# Mutating a nanobody against bacterial 7,8-dihydroneopterin aldolase

Target aldolase: MDKVYVEGMRFYGYHGAFQEETKLGQRFYADVVMEIDTEQAGNTDDLDDTVNYAEVYEAAKEVLEGEPVKLVETLTARTASLILERFAIVDAVTVKVKKPDPPIPGHYDGVAVEIRRERGFEKK

Starting nanobody, numbered sequentially along the chain: EVQLVESGGGVVQPGRSLRLSCAASGFTFSRHFMHWVRQAPGKGLEWIGWIDFAGWAKYNPSLKSLVTISRDDSTNTLYLQMNSLRAEDTAIYYCARVDYSGRRAELGYWGKGTLVTVSS

Computed backbone of the complex, before any changes:
Amino acid sequence: MDKVYVEGMRFYGYHGAFQEETKLGQRFYADVVMEIDTEQAGNTDDLDDTVNYAEVYEAAKEVLEGEPVKLVETLTARTASLILERFAIVDAVTVKVKKPDPPIPGHYDGVAVEIRRERGFEKK
Amino acid sequence: EVQLVESGGGVVQPGRSLRLSCAASGFTFSRHFMHWVRQAPGKGLEWIGWIDFAGWAKYNPSLKSLVTISRDDSTNTLYLQMNSLRAEDTAIYYCARVDYSGRRAELGYWGKGTLVTVSS
Repeated sequence: MDKVYVEGMRFYGYHGAFQEETKLGQRFYADVVMEIDTEQAGNTDDLDDTVNYAEVYEAAKEVLEGEPVKLVETLTARTASLILERFAIVDAVTVKVKKPDPPIPGHYDGVAVEIRRERGFEKK
Repeated sequence: EVQLVESGGGVVQPGRSLRLSCAASGFTFSRHFMHWVRQAPGKGLEWIGWIDFAGWAKYNPSLKSLVTISRDDSTNTLYLQMNSLRAEDTAIYYCARVDYSGRRAELGYWGKGTLVTVSS
């Protein structure tokens, strides 16, 4: 199972549960990992057989610079949803959203949520 | 095979509300985004919105205040709630699903539609 990465996307947004976050905003980082079969693209050298990375960036931007939400989990889940909705070739997506400078005392590099979503869930 | 069957259409008076249903079969409904689209007489298709696995819906901005999309994964049923109906909402209403077998994410599975006529 092959993976395609769009990493280190940086956005500014007003998401959060605290008024400091919704008034002042902060940086948000996003990484996207897509599970696709790259064999066809590698054989054909055809852009239509892979994911357009600029479109992945725009899907992430739509969520992370869109209407404010309270939870990083929501940002992460909605980014995953948009990726799956827009790119039929993607079998599963893993999205990580990070607040590098949250308004939380302590000595760390930030806080992050990572979510994996896949198509074709089977209960049987 | 994928089957989508809309219901709940009919003649309604202006100002009333109506809920349409879409019964889905032949695929894992809970793992698919679902769409609503309508077509007024003599007009092109107008996308209404979609709903994801978790119930997050996005709407055509021009219709956002008039409609609500929901889903019930236990009954494999998609819903469209329409409020304060007007004559301009007269249309055939379709539920649809993306066909993931191609290179592009296109709406490739459609129901036959259900007609809503808003008339006094």

Every structure and effect on binding described here was computed, not measured.

## Trial 1: Arg103Gln

Glutamine replaced the binder's CDR3 residue Arg103, which formed salt bridges with target Asp46 and Asp49 and lay against Asp48. Engineered into the starting design, the first incumbent, the mutation preserved predicted binding and was not kept. Gln103 only brushed target Gln40, Asp49, Ala88 and Ile89, suggesting that the salt bridges were dispensable.

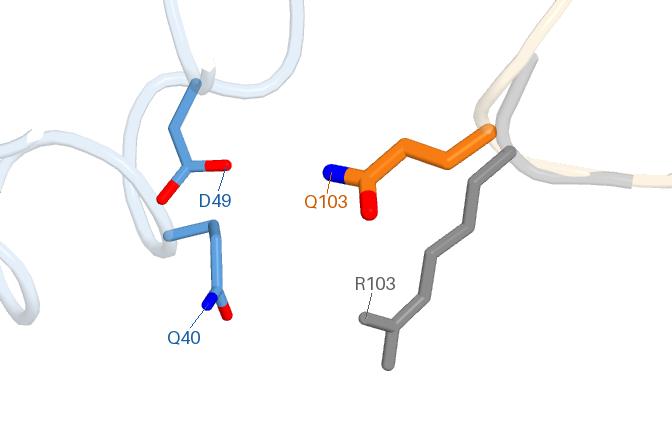
Arg103Gln near target Gln40 and Asp49, with the old binder overlaid on the new pose (old side chain gray, new orange, target residues blue). The close-ups each come from a single predicted structure, whose polar contacts are dashed; the text goes by what most predictions agree on, which may be fewer bonds.

## Trial 2: Phe53Lys

Phe53 in CDR2, which rested on target Leu84, became lysine. This left the binder's modelled hold much looser than the incumbent's. The variant could not be placed reliably; this loop may have needed a hydrophobic ring at or near position 53.

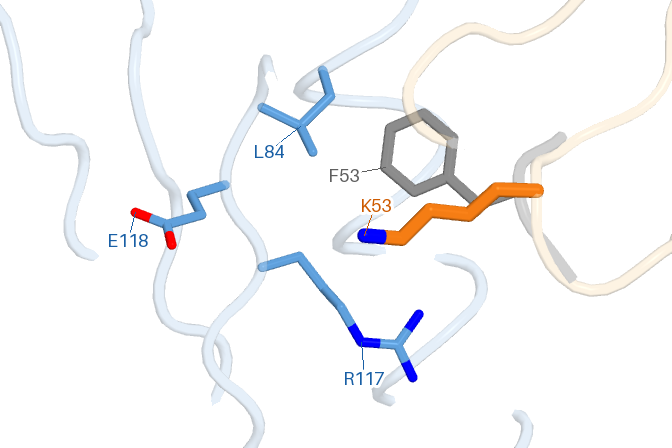
Phe53Lys overlaid on the earlier pose, with target Leu84, Arg117 and Glu118.

## Trial 3: Arg31Leu/Lys58His/Tyr100Trp

Three binder residues changed together. Arg31 formed a salt bridge and a backbone hydrogen bond with target Glu118 and touched Phe121. Lys58 paired with target Glu62, near the like-charged Arg86, while Tyr100 lay against target Ala88 and Arg119, hydrogen-bonding to the latter.

Relative to the incumbent, predicted affinity was lowered. No dependable pose emerged. Losing the salt bridges may have hurt, but no single mutation could be blamed.

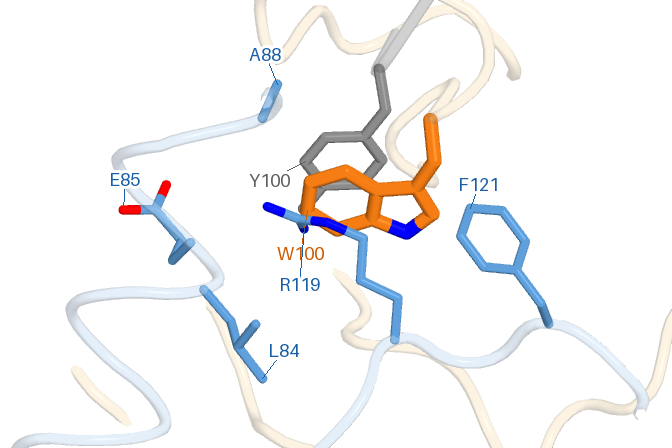
Tyr100Trp with target Leu84, Glu85, Ala88, Arg119 and Phe121.

## Trial 4: Trp56Ser

Serine replaced Trp56 in CDR2, whose rings covered target Arg78, Ser81 and Leu82. Set against this variant, the incumbent was predicted to be much the better binder. The new contacts were uncertain, but a small polar side chain probably could not cover the helix as tryptophan had.

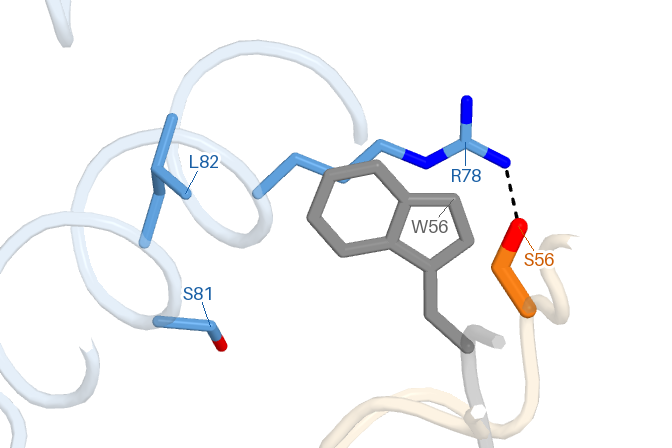
Trp56Ser with target Arg78, Ser81 and Leu82.

## Trial 5: Thr28Arg/Phe33Leu/Arg103Ile

Before these mutations, binder Thr28 grazed target Phe121, Phe33 pressed against target Ser81 and Glu85, and Arg103 engaged the target's aspartates. Engineered into the incumbent, the trio greatly loosened computed binding, leaving no trustworthy pose. Since Arg103 had proved replaceable, losing the Phe33 ring was a plausible cause, though not an isolated one.

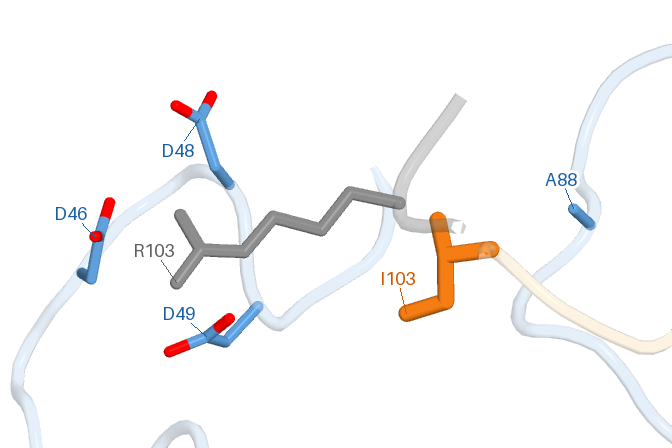
Arg103Ile overlaid on the earlier pose, with target Asp46, Asp48, Asp49 and Ala88.

## Trial 6: Gly55Asp

Gly55 in CDR2, which had no stable target contact, became aspartate. The mutation left the predicted hold tighter, and this variant became the incumbent.

Asp55 only grazed target Arg78, although their opposite charges may have helped. Elsewhere, binder Phe33, Trp56 and Tyr100 gained packing against target Leu82, Val63 and Glu85, respectively. Binder Asp52 lost its hydrogen bond and packing with target Ser81, and Phe53 left target Leu84. The gain may therefore have reflected a resettling of the whole interface.

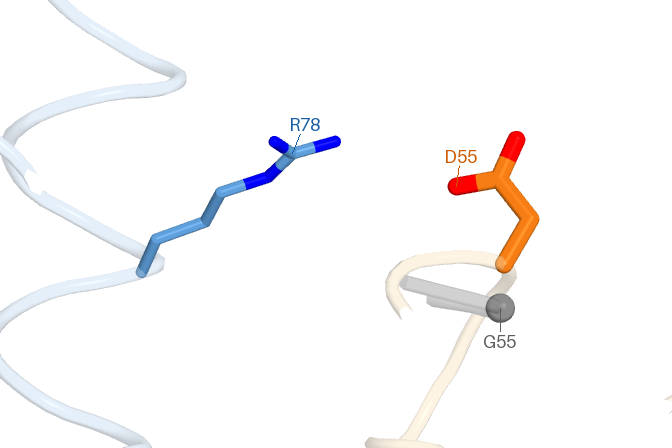
Gly55Asp beside target Arg78, with the old binder overlaid on the new pose.

## Trial 7: Ala105Phe

Phenylalanine replaced Ala105 in CDR3, which sat against target Arg86. Relative to the incumbent, expected affinity was lowered. The ring reached target Glu85, Arg86 and Ala88, but binder Phe33 lost its packing with target Leu82, as did Tyr100 with target Glu85. The added bulk apparently displaced more useful contacts.

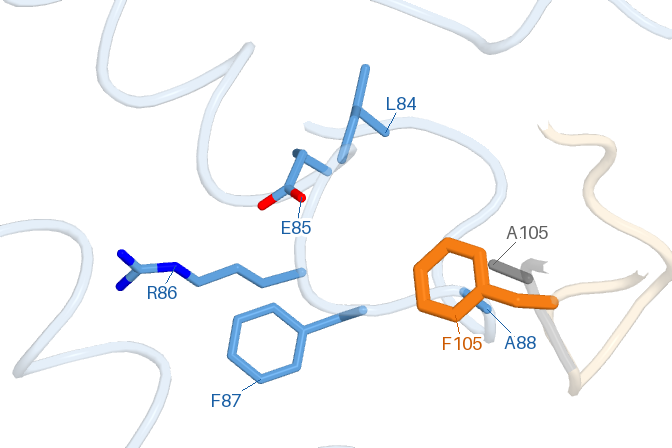
Ala105Phe near target Glu85, Arg86 and Ala88, with the old binder overlaid on the new pose.

## Trial 8: Arg97Gly

Arg97, at the base of CDR3 and without lasting target contact, became glycine. The incumbent was predicted to remain by far the better binder. The variant had no reliable pose, and direct contacts did not explain the loss. Arginine may have supported a loop shape that flexible glycine could not maintain.

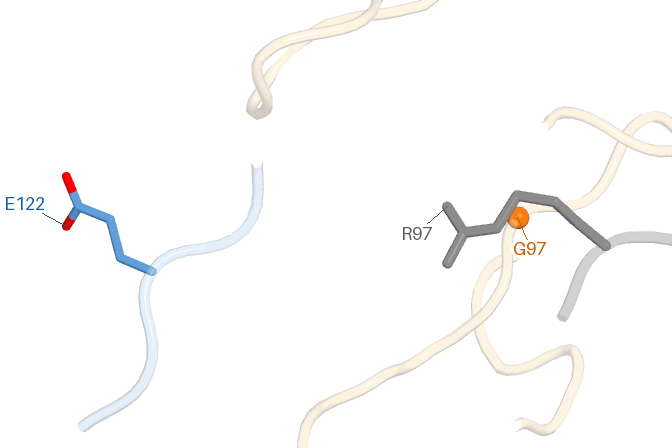
Arg97Gly with target Glu122.

## Trial 9: Phe53Asp

Binder Phe53, now resting on target Ser81, became aspartate. Introduced into the incumbent, the mutation sharply loosened modelled binding. As with lysine, no convincing pose was found, again suggesting that this version of CDR2 depended on the ring.

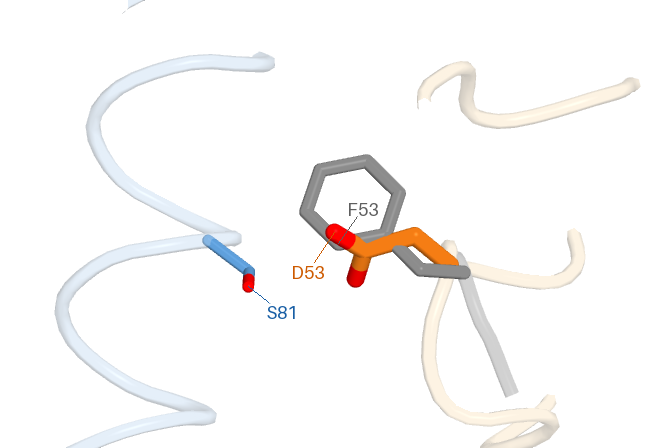
Phe53Asp overlaid on the earlier pose, with target Ser81.

## Trial 10: Gly26Lys/Tyr100Met/Arg104Tyr

Of the binder residues replaced, Gly26 made no consistent contact and Arg104 brushed target Ala88. Tyr100 hydrogen-bonded to target Glu85 and lay against Glu85, Ala88 and Arg119. The combination left the computed hold far looser than the incumbent's.

Lys26 remained unengaged, Tyr104 hydrogen-bonded to the backbone of target Asp48, and Met100 touched only target Arg119. The reduced contact at position 100 was a likely contributor, although it was not tested alone.

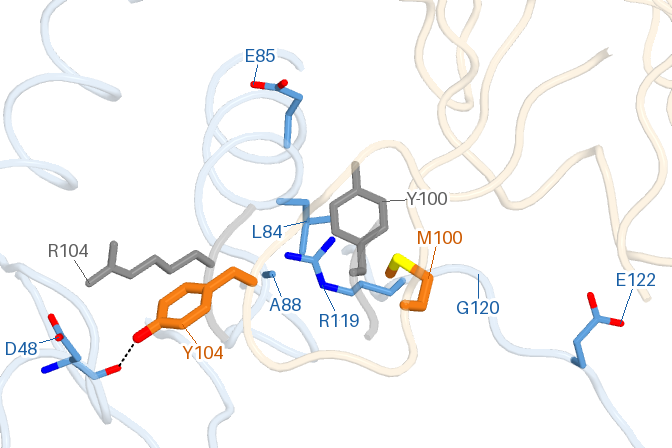
Tyr100Met and Arg104Tyr with target Asp48, Glu85, Ala88 and Arg119.

## Trial 11: Arg103Phe

Phenylalanine replaced binder Arg103, then salt-bridged to target Asp49. Predicted affinity was neither appreciably raised nor lowered, so the incumbent stayed. Phe103 leaned on target Ile89, perhaps trading an ionic contact for a hydrophobic one of similar worth.

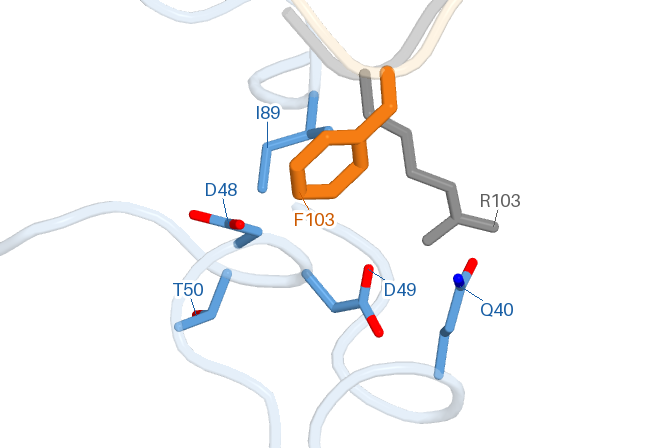
Arg103Phe with target Gln40, Asp48, Asp49, Thr50 and Ile89.

## Trial 12: Asp52Phe

Asp52 in CDR2, which no longer touched the target consistently, became phenylalanine. With this mutation, the incumbent was outperformed in predicted binding, and the variant took its place. Phe52 settled against target Ser81, so the benefit probably came from covering helix surface that the aspartate had left unused.

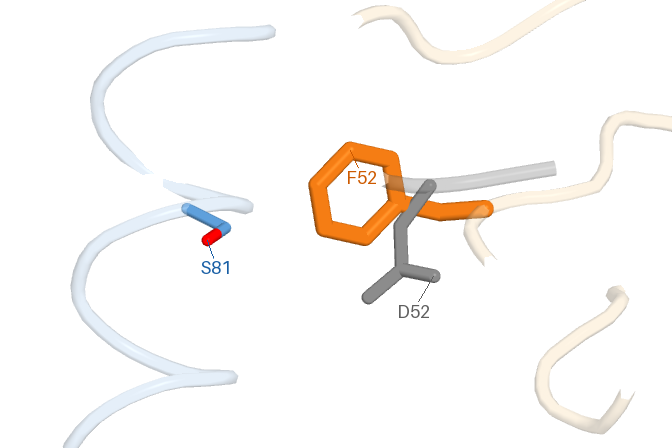
Asp52Phe with target Ser81.

## Trial 13: Trp56Glu

Glutamate replaced binder Trp56, now lying across target Val63, Arg78 and Leu82. Built into the incumbent, the mutation greatly loosened predicted binding. The pose was uncertain, but any attraction to target Arg78 seemingly could not make up for the missing rings, consistent with the serine result.

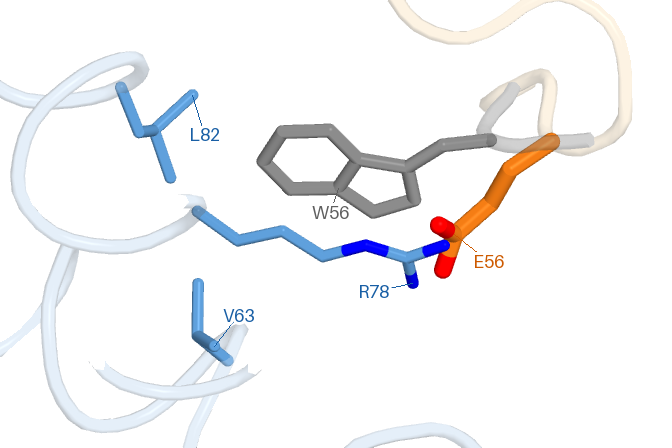
Trp56Glu overlaid on the earlier pose, with target Val63, Arg78 and Leu82.

## Trial 14: Phe33Lys/Trp50Tyr/Arg104Asn

Before this change, binder Phe33 contacted target Ser81, Leu82 and Glu85, Trp50 skimmed target Leu82 and Arg86, and Arg104 formed a salt bridge with target Asp48. The three mutations left the modelled hold much looser than the incumbent's. No reliable placement emerged. Removing Phe33 was again a suspect, but its effect could not be separated from the others.

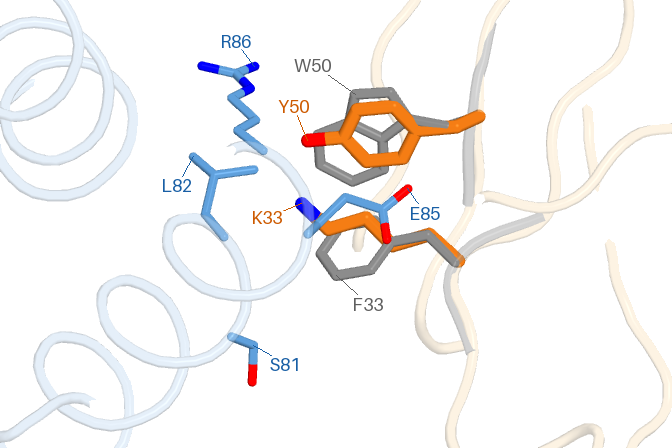
Phe33Lys and Trp50Tyr overlaid on the earlier pose, with target Ser81, Leu82, Glu85 and Arg86.

## Trial 15: Phe33Tyr

This mutation added just a hydroxyl to binder Phe33, where it met target Ser81, Leu82 and Glu85. Relative to the incumbent, computed affinity was steeply lowered. Without a dependable pose the reason remained tentative: the site may have lacked room, or a hydrogen-bond partner, for the hydroxyl.

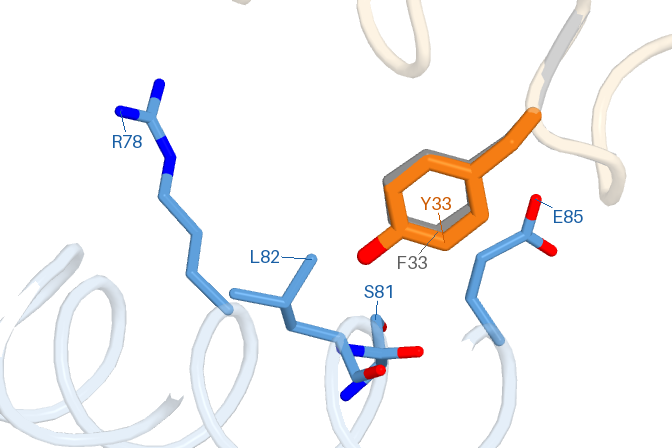
Phe33Tyr overlaid on the earlier pose, with target Arg78, Ser81, Leu82 and Glu85.

## Trial 16: Arg31Asp/Phe53Asp/Tyr100His

By now, binder Arg31 and Phe53 had no persistent target contacts, while Tyr100 still hydrogen-bonded to target Glu85 and touched Glu85, Ala88 and Arg119. With all three mutated, the incumbent was predicted to be outperformed, and the combination was kept.

His100 retained that packing and hydrogen-bonded to target Arg119 and the backbone of Leu84 and Glu85. Asp31 made no stable contact, and Asp53 grazed target Arg78. Binder Phe52 lost its packing with target Ser81, and Asp55 lost a salt bridge it had by then formed with target Arg78.

Histidine's compact polar ring may have suited those backbone groups, but no variant isolated its contribution. Phe53Asp, very costly in trial 9, was perhaps tolerated because Phe53 had left the interface and Phe52 supplied a neighbouring ring.

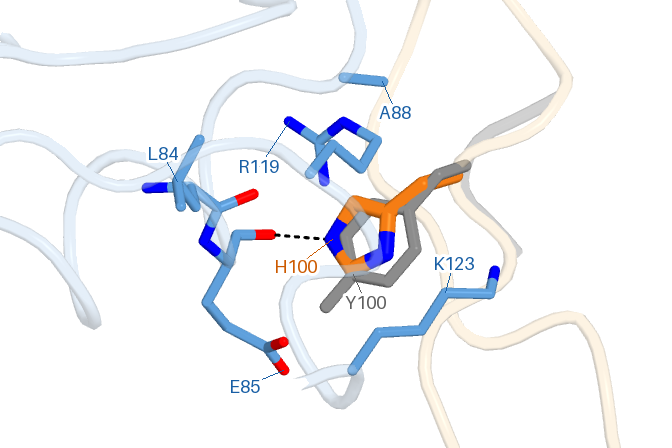
Tyr100His with target Leu84, Glu85, Ala88, Arg119 and Lys123.

## Arg31Asp/Asp52Phe/Phe53Asp/Gly55Asp/Tyr100His

The best design combined the mutations from trials 6, 12 and 16. Its interface was modelled with confidence, and it was predicted to bind far better than the starting nanobody.

Final sequence: EVQLVESGGGVVQPGRSLRLSCAASGFTFSDHFMHWVRQAPGKGLEWIGWIFDADWAKYNPSLKSLVTISRDDSTNTLYLQMNSLRAEDTAIYYCARVDHSGRRAELGYWGKGTLVTVSS

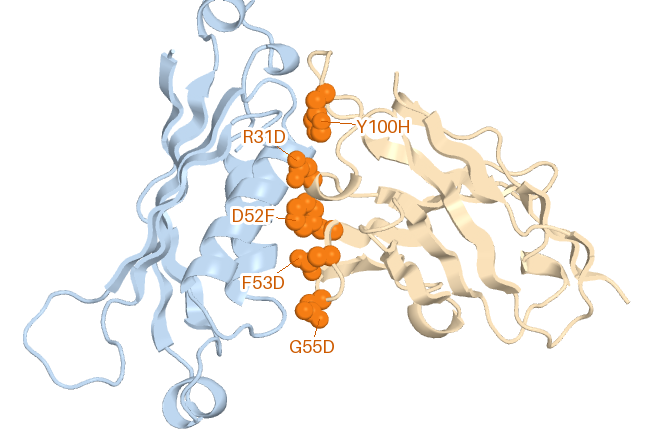
The final complex, with the target pale blue, the binder pale orange and the mutated side chains as orange spheres.

## What the predictions favored

The predictions favored aromatic cover for the target helix running from Arg78 to Arg86. Binder Phe33 met target Ser81, Leu82 and Glu85, and even tyrosine was a poor substitute. Binder Trp56 spanned target Val63, Arg78 and Leu82, where serine and glutamate both fared badly.

Target Glu85 was a hub, also receiving a hydrogen bond from binder His35 and packing from Val98 and His100. A hydrogen-bonding ring appeared to suit binder position 100, although it was only varied in combinations. In CDR2, aspartate at 55 and phenylalanine at 52 each improved predicted binding when introduced, and Lys58 ended up against target Glu62. Binder position 103 was permissive, accepting glutamine or phenylalanine in place of a salt-bridging arginine.

The predictions argued against phenylalanine's bulk at binder position 105, glycine at 97, and a charge at 53 while its ring still touched the target. That last preference appeared to depend on the surrounding sequence, making a rejected mutation worth revisiting once its neighbours had changed.